# Designing an antibody Fv against a sigma-70 region 2 protein

The target was an RNA polymerase sigma-70 region 2 domain-containing protein from Bacillaceae, possibly represented here by just one domain.

Target sequence: MQFEQLATQYTPMIHRIMNKLHIYKNKEDYHQIGLIALWEAHTKFDSAKGAFPPYAYSYIQGRILNALTKDAAFSDKPS

Starting antibody Fv: VH: EVQLVESGGGLVQPDGSLRLSCAVSGYSLNSRYISNWIRQTPGKGLEWVASVNVVGKTAYNPSVKGRITISRDGSKNTFYLQMNSLRAEDTAVYYCAKDLNTYEGYGFDVWGQGTLVTVSS VL: DIQLTQSPSSLSASVGDRVTITCRASKSISDIFANDLNWYQQKPGRAPKLLIYAASNLQSGVPSRFSGSGSGTHFTLTISSLQPEDFATYYCQQDVRRLWTFGQGTKVEIK

A model of the two together, with the target as the first chain:
């Protein structure tokens, strides 16, 4: 499967994760982080150990959370 | 055993302020779970109010925007709802809740018992 | 924003009856990875209890007489054999779109 097809297929999963993490600003940046994480998950995945969608979900969520933690500009103050 | 316990409800005058607390045990607020407030009135049913995640990013129902603030303190394993400029329509039972955080879904899987907020003059 | 409409608003049924409650979404809430319509049971004076998540997954500790189905805009909760303890109000809820919303509730009375 070419990466472009994989990315198109998994874009809804990335958006679902971003919505739950309240990522409403800099969406393009976090979407790219999600795509990179999807590619990394795809290259590391061992089909003998489980299904890819749950593996990809955990991998992408972890990478996006790490990016949020490092980005102090997303420390959102209540208005 | 996961538990959430609300406190801080009571009677308050219109335009007043109140702070609710949700004490959490059985899991850490520093985990990936989202912390939520949901309220319920006899006439309007259940309404999601606000959420905050482990890195402090928040989301609010537009109906409470600008008057209500959710926050968290991971060191106390507690999250809060600060309510200002209270109106009669804010009278409700306020629940705190944890979500599932799985590939399969996110439903609110554990709820507190609720705390009543009454806004009356 | 996604509005959820339940039907019926209330019903009366006998112990042992098969009961079906519907939830209709104003816009589709499904895709190939997500079908995030949840069902809750609430008894008087108690917090809601999660029964079904993602349309059809039974939450741990929930009796197998409860089941859920549906996708897109049409969802159902079914109780295959109503028991006296199933007297309650049932709510659907979506957590797909930014503004997470609940249905108005369906009250089930045991007759």
């Amino acid at each position: 499967m070419q990466f472009e097809q994989l990315a198109t297929q998994y874009t809804p999963m990335i958006h679902r994760i971003m919505n739950k993490l309240h990522i409403y600003k800099n969406k393009e940046d976090y979407h790219q982080i999600g795509l990179i994480a999807l590619w990394e998950a795809h290259t590391k995945f061992d089909s003998a150990k489980g299904a890819f969608p749950p593996y990809a979900y955990s991998y992408i969520q972890g990478r996006i959370l790490n990016a949020l933690t490092k980005d102090a500009a997303f420390s959102d103050k209540p208005s | 055993e996961v538990q959430l316990v609300e406190s801080g409800g009571g009677l308050v005058q219109p335009d007043g302020s109140l702070r609710l607390s949700c004490a959490v045990s059985g899991y850490s607020l520093n985990s990936r779970y989202i912390s939520n407030w949901i309220r319920q009135t006899p006439g309007k049913g259940l309404e999601w109010v606000a959420s905050v995640n482990v890195v402090g990013k928040t989301a609010y129902n537009p109906s409470v925007k600008g008057r209500i603030t959710i926050s968290r303190d991971g060191s106390k394993n507690t999250f809060y709802l600060q309510m200002n400029s209270l109106r009669a329509e804010d009278t409700a039972v306020y629940y705190c809740a944890k979500d599932l955080n799985t590939y399969e879904g996110y439903g609110f899987d554990v709820w507190g018992q609720g705390t009543l907020v009454t806004v009356s003059s | 924003d996604i509005q959820l409409t339940q039907s019926p608003s209330s019903l009366s049924a006998s112990v042992g009856d098969r009961v079906t409650i519907t939830c209709r979404a104003s816009k589709s809430i499904s895709d190939i990875f997500a079908n995030d319509l949840n069902w809750y049971q609430q008894k008087p004076g108690r917090a809601p209890k999660l029964l079904i998540y993602a349309a059809s997954n039974l939450q741990s500790g929930v009796p197998s007489r409860f089941s859920g189905s549906g996708s897109g805009t049409h969802f159902t909760l079914t109780i295959s054999s109503l028991q006296p303890e199933d007297f309650a109000t049932y709510y659907c809820q979506q957590d797909v779109r930014r503004l997470w919303t609940f249905g108005q509730g369906t009250k089930v009375e045991i007759k």

Binder residues carry the prefix H: for the heavy chain or L: for the light chain, and target residues carry none. Numbering is sequential along each chain.

The site was mostly helical. It included a hydrophobic patch (Met13, Pro53, Pro54, Tyr57), a basic pair (Arg16, Lys20), a loop from His22 to Lys25, and a helical stretch from Gln61 to Ala72.

All structures and binding effects described here were predicted by a model, and none was measured. Each candidate was compared with the template, meaning the best design up to that point.

## 1. H:Tyr103Val

With H:Tyr103Val, the binder was predicted to bind the target less readily. The tyrosine, in CDR-H3, had lain against Met13, Pro53, Pro54 and Tyr57. The valine variant could not be placed reliably, so its contacts were unknown, but a short, branched side chain probably could not cover this broad patch. Tyrosine was kept.

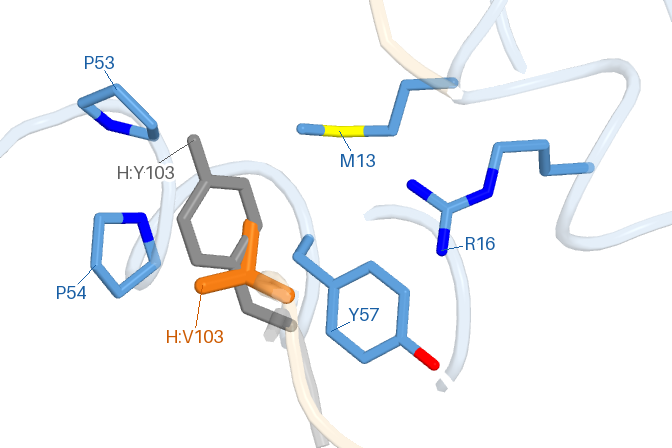
H:Tyr103Val with the old side chain in gray, the new one in orange, and target residues Met13, Arg16, Pro53, Pro54 and Tyr57 in blue. Throughout, dashed lines are the polar contacts of just the one model drawn; only those that persist from model to model count as bonds in the text.

## 2. L:Asp95Gln

Of the template and the L:Asp95Gln variant, neither was predicted to be the better binder. In CDR-L3, aspartate had grazed Lys20, and glutamine grazed both Asn19 and Lys20. Elsewhere, H:Asn101 gained packing against Lys20 while L:Ile32 lost it against Gln9. These small shifts may have balanced out, and the template stood.

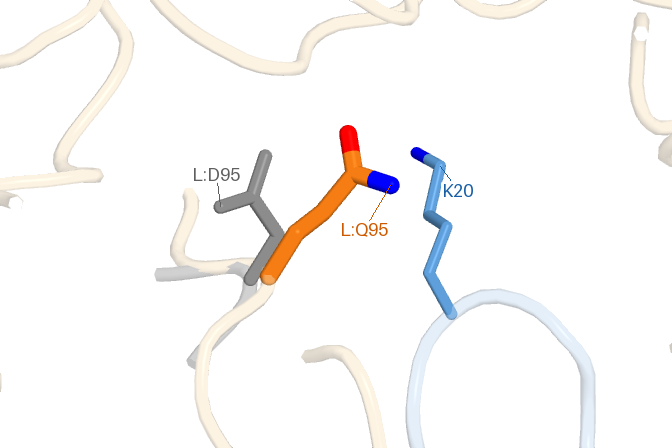
L:Asp95Gln beside target Lys20.

## 3. H:Ser51Thr

H:Ser51Thr yielded a binder expected to grip the target about as firmly as the template. Threonine's extra methyl group turned a faint CDR-H2 contact with His22 into packing, apparently too small a gain to matter. Serine stayed.

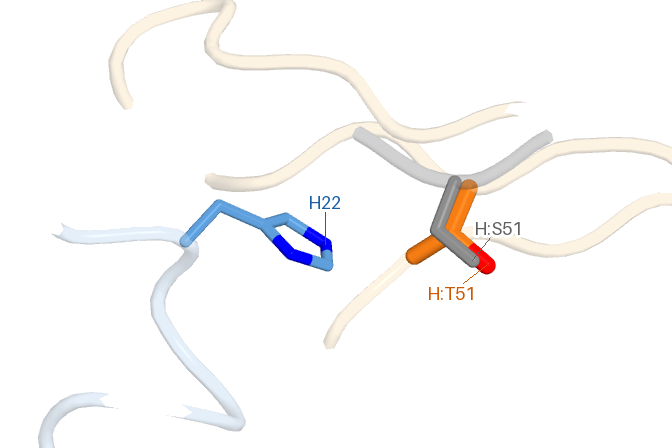
H:Ser51Thr beside target His22.

## 4. L:Arg98Ile

Introduced into this binder, L:Arg98Ile was a predicted improvement for binding. The CDR-L3 arginine had rested on Tyr24, but it also held a positive charge close to Lys27. Isoleucine only brushed Tyr24, so the benefit probably came from relieving the repulsion between like charges. This candidate became the template.

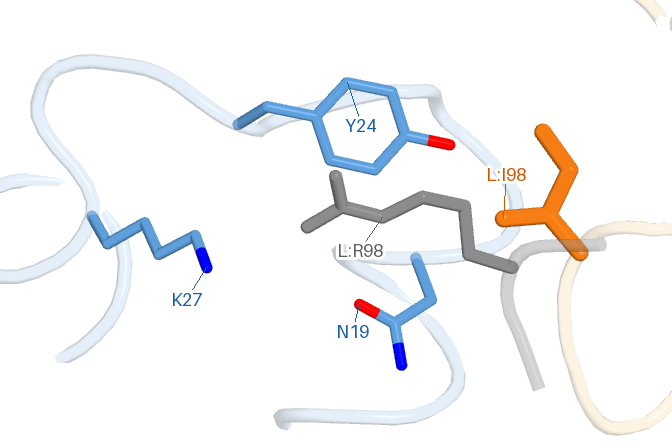
L:Arg98Ile with target Asn19, Tyr24 and Lys27.

## 5. H:Tyr103Met

Due to H:Tyr103Met, the modelled interaction was undermined. Like tyrosine, methionine reached Met13, Pro53, Pro54 and Tyr57, and its backbone added a hydrogen bond to Arg16. The contacts alone therefore did not explain the loss. A flexible chain may fit against prolines and an aromatic ring less well than a flat, rigid one does. The substitution was dropped.

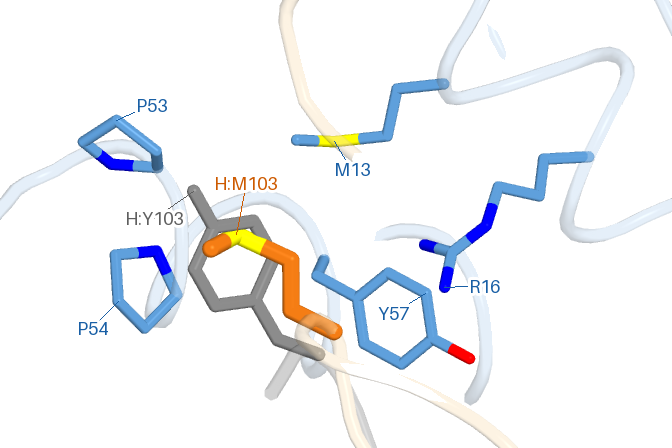
H:Tyr103Met among target Met13, Arg16, Pro53, Pro54 and Tyr57.

## 6. H:Arg32Lys

Carrying H:Arg32Lys, the binder was predicted to bind much as before. In CDR-H1, arginine had lightly touched Gln61 and Leu65, whereas lysine settled against Gln61. Both side chains are long and positively charged, which plausibly made them interchangeable. Arginine remained.

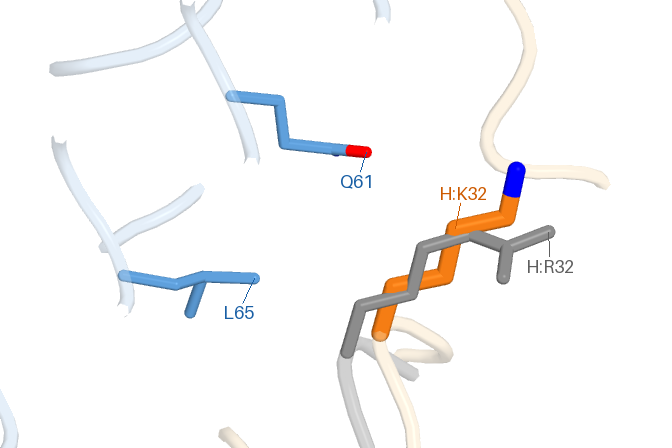
H:Arg32Lys near target Gln61 and Leu65.

## 7. H:Thr58Asn

Between the template and the H:Thr58Asn variant, the prediction favored neither. This CDR-H2 threonine had only skimmed His22, and asparagine skimmed His22 and Tyr24. Neither small polar residue seemed to contribute much, and the template was unchanged.

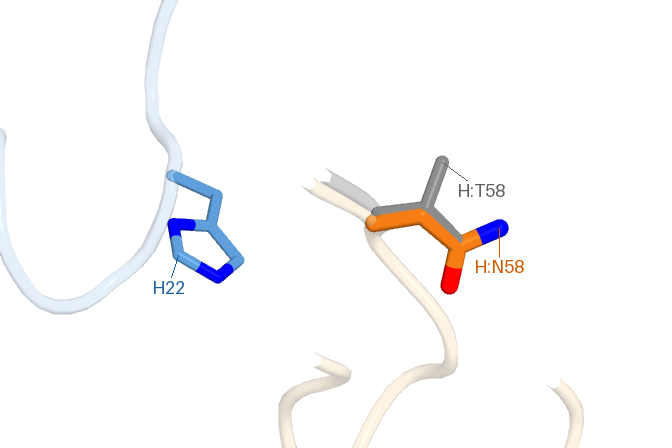
H:Thr58Asn near target His22.

## 8. H:Lys57Trp

H:Lys57Trp yielded a binder predicted to grip the target far more firmly than the template. The CDR-H2 lysine had made only glancing contact with Leu21 and His22. Tryptophan packed against Ile23, Lys25 and Leu68, spanning the target's loop and a helix.

Nearby, H:Ile34 gained packing on Leu21 and His22, as did H:Asn53 on His22, although H:Ala59 lost its packing on His22 and H:Asp99 its salt bridge to Lys20. Burying a large indole against nonpolar surface probably outweighed those losses. This candidate became the template.

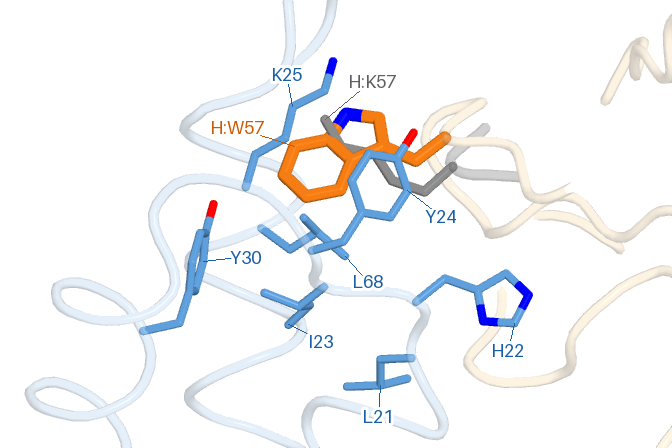
H:Lys57Trp with target Leu21, His22, Ile23, Tyr24, Lys25, Tyr30 and Leu68.

## 9. H:Ile34Asp

H:Ile34Asp was a large setback for predicted binding. The CDR-H1 isoleucine had nestled against Lys20, Leu21 and His22, and aspartate replaced that packing with a hydrogen bond to His22. H:Trp57 also lost Lys25, and L:Asp95 lost its salt bridge and backbone hydrogen bond to Lys20.

The return of H:Ala59 to His22 and of the H:Asp99 salt bridge to Lys20 did not compensate. Stripping water from a carboxylate is costly, which probably made aspartate a poor fit for this packed position. Isoleucine was retained.

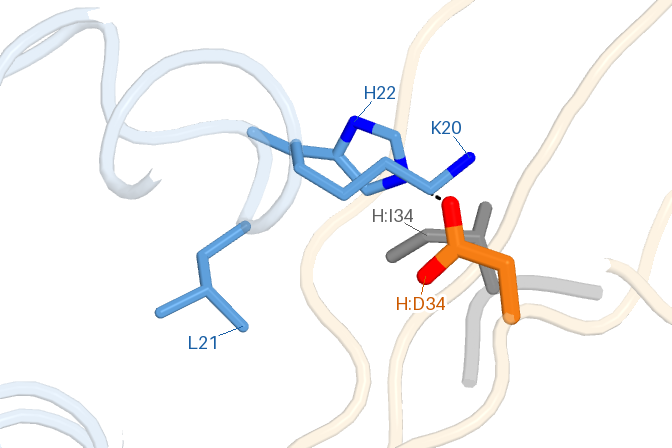
H:Ile34Asp with target Lys20, Leu21 and His22.

## 10. H:Gly105Asp

Due to H:Gly105Asp, the computed interaction was severely undermined. The CDR-H3 glycine had just reached Arg16, but aspartate made no lasting target contact despite its complementary charge. The contacts did not account for so large a loss. One possibility is that the loop needed glycine's small size or backbone freedom. Glycine stayed.

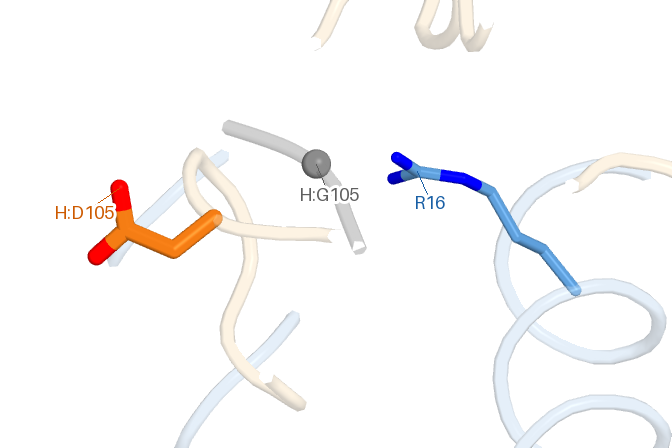
H:Gly105Asp near target Arg16.

## 11. L:Trp100Tyr

With L:Trp100Tyr, the binder was predicted to bind the target more readily. The CDR-L3 tryptophan had leaned on His22, and tyrosine preserved that packing while adding a hydrogen bond to it. L:Asp36 also gained a salt bridge to Lys20, while L:Ala34 lost its packing on Arg16. A phenol offers histidine both a ring and a polar partner, which, with the new salt bridge, may explain the gain. This candidate became the template.

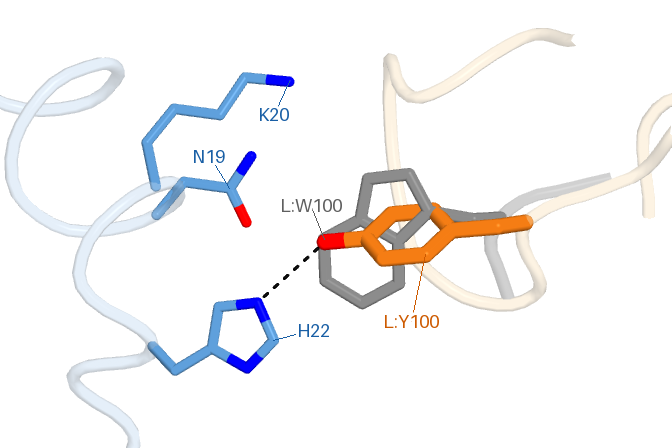
L:Trp100Tyr with target Asn19, Lys20 and His22.

## 12. H:Asn101Tyr

Of the template and the H:Asn101Tyr variant, the better predicted binder was the template. In CDR-H3, asparagine had hydrogen-bonded to Gln61 and the Lys20 backbone, whereas tyrosine packed against Lys20 and Leu21.

The surroundings shifted too: H:Ile34 and H:Asn53 lost their hold on His22, H:Ser51 and H:Ala59 packed on it instead, and H:Asp99 packed on Lys20. Added bulk seemed a poor exchange for well-placed hydrogen bonds, and asparagine was kept.

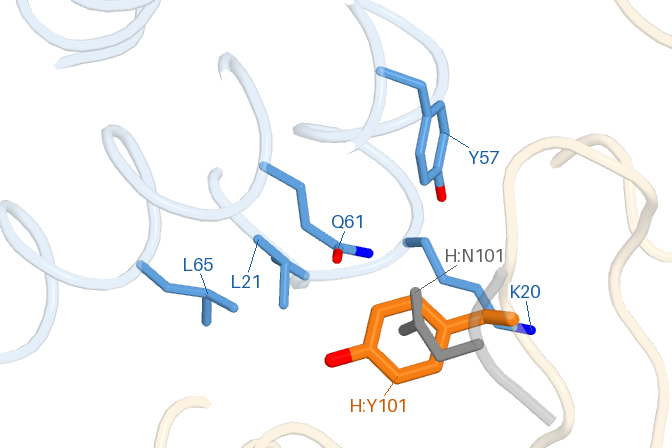
H:Asn101Tyr among target Lys20, Leu21, Tyr57, Gln61 and Leu65.

## 13. H:Arg32Gly

H:Arg32Gly gave a binder expected to hold the target far less firmly than the template. Arginine had only brushed Leu21, Gln61 and Leu65, and no dependable binding arrangement emerged for the variant, so the contacts explained little. Since lysine had been tolerated, a long or positive side chain may matter here, or glycine may have loosened CDR-H1. The template stood.

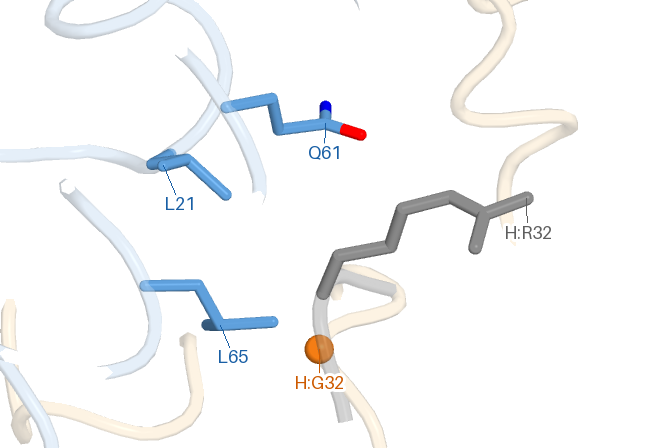
H:Arg32Gly laid onto the template's pose, with target Leu21, Gln61 and Leu65.

## 14. H:Ser51His

Introduced into the template, H:Ser51His was a setback for modelled binding. Serine had scarcely met His22, while histidine packed on it and hydrogen-bonded to both His22 and Tyr24. H:Ala59, however, lost its packing on Tyr24. The richer contacts did not explain the result, but because threonine had been neutral, crowding by the larger ring was a plausible cause. Serine remained.

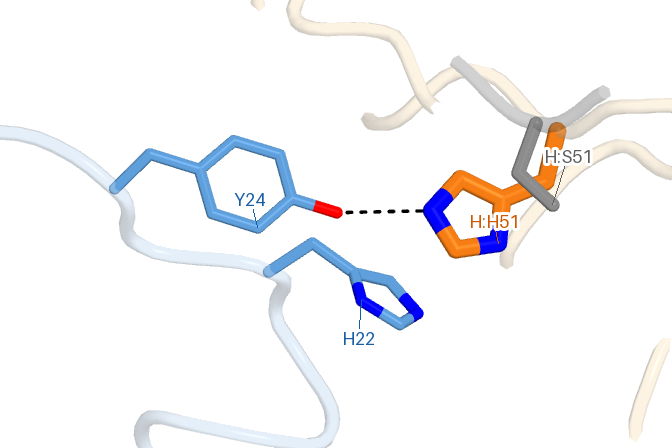
H:Ser51His with target His22 and Tyr24.

## 15. H:Tyr106Phe

H:Tyr106Phe left the predicted interaction essentially undisturbed. At this CDR-H3 position, both rings lay against Arg16 and Lys20, but phenylalanine lacked the hydrogen bond to Tyr57. The hydroxyl therefore appeared dispensable. The substitution was not carried forward.

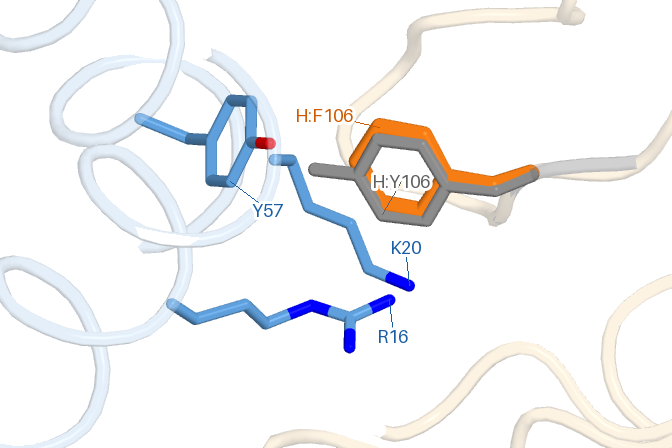
H:Tyr106Phe with target Arg16, Lys20 and Tyr57.

## 16. L:Asp36Glu

Bearing L:Asp36Glu, the binder was expected to bind about as before. Either acid in CDR-L1 formed salt bridges with Arg16 and Lys20, suggesting that these flexible partners could accommodate an extra methylene group. Aspartate stayed.

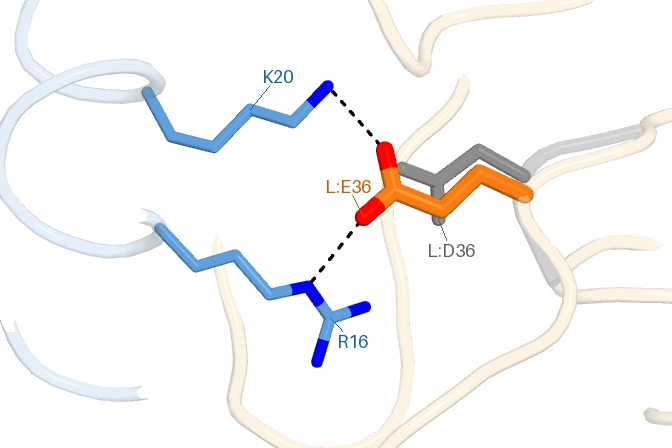
L:Asp36Glu with target Arg16 and Lys20.

## 17. H:Tyr103Gln

Between the H:Tyr103Gln variant and the template, the template was predicted to bind better. Glutamine retained tyrosine's contacts with Pro54 and Tyr57 but gave up Met13 and Pro53. H:Asn101 also lost its hydrogen bond to the Lys20 backbone, while L:Ala34 regained Arg16. A slimmer, polar side chain probably covered the hydrophobic patch poorly, and it was not adopted.

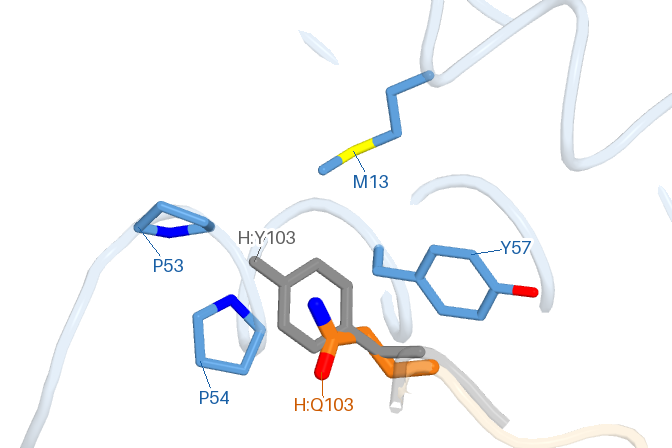
H:Tyr103Gln among target Met13, Pro53, Pro54 and Tyr57.

## 18. H:Tyr103Phe

H:Tyr103Phe yielded a binder computed to grip about as firmly as the template. Phenylalanine kept the packing on Met13, Pro53, Pro54 and Tyr57. H:Asn101 again lost its bond to the Lys20 backbone, so that loss alone was unlikely to explain the glutamine result. Set beside valine, methionine and glutamine, this candidate pointed to the aromatic ring as the useful feature. The template kept tyrosine.

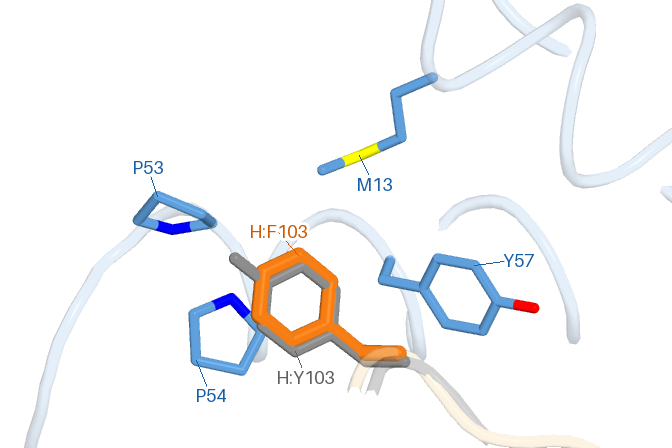
H:Tyr103Phe among target Met13, Pro53, Pro54 and Tyr57.

## The final design

The best design carried L:Arg98Ile + H:Lys57Trp + L:Trp100Tyr. It was predicted to bind far better than the starting Fv, and its interface was modelled with confidence.

Final sequence: VH: EVQLVESGGGLVQPDGSLRLSCAVSGYSLNSRYISNWIRQTPGKGLEWVASVNVVGWTAYNPSVKGRITISRDGSKNTFYLQMNSLRAEDTAVYYCAKDLNTYEGYGFDVWGQGTLVTVSS VL: DIQLTQSPSSLSASVGDRVTITCRASKSISDIFANDLNWYQQKPGRAPKLLIYAASNLQSGVPSRFSGSGSGTHFTLTISSLQPEDFATYYCQQDVRILYTFGQGTKVEIK

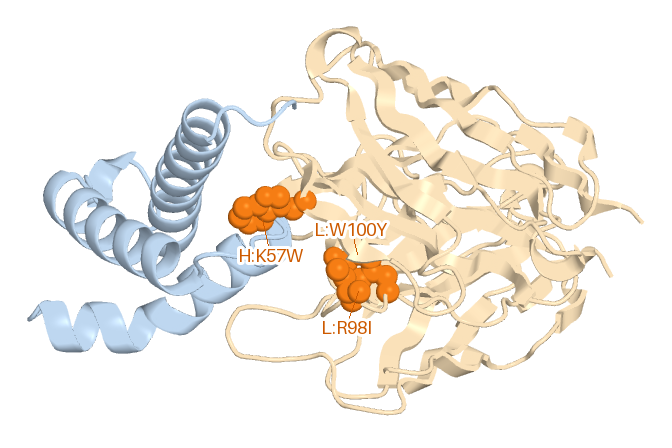
The final complex, with the target in pale blue, the binder in pale orange, and side chains that differ from the start as orange spheres.

## What this target wants from a binder

Around the target's loop, the predictions favored a large aromatic, H:Trp57, reaching from Ile23, Tyr24 and Lys25 to Leu68. They also favored hydrophobic H:Ile34 against Leu21 and His22, L:Tyr100 offering His22 both packing and a hydrogen bond, and uncharged L:Ile98 beside Tyr24.

On the helices, they favored tyrosine or phenylalanine at H:103 over the hydrophobic patch, and the compact hydrogen-bonding H:Asn101 between Gln61 and the Lys20 backbone. Arg16 and Lys20 were served about equally by either of those rings at H:106 and either acid at L:36.

The predictions argued against losing the ring at H:103, placing aspartate at H:34 or H:105, adding a bulky ring at H:51 or H:101, and holding a positive charge near Lys27. Even lightly contacting positions needed care: H:105 fared better as glycine, while H:32 accepted arginine or lysine but not glycine.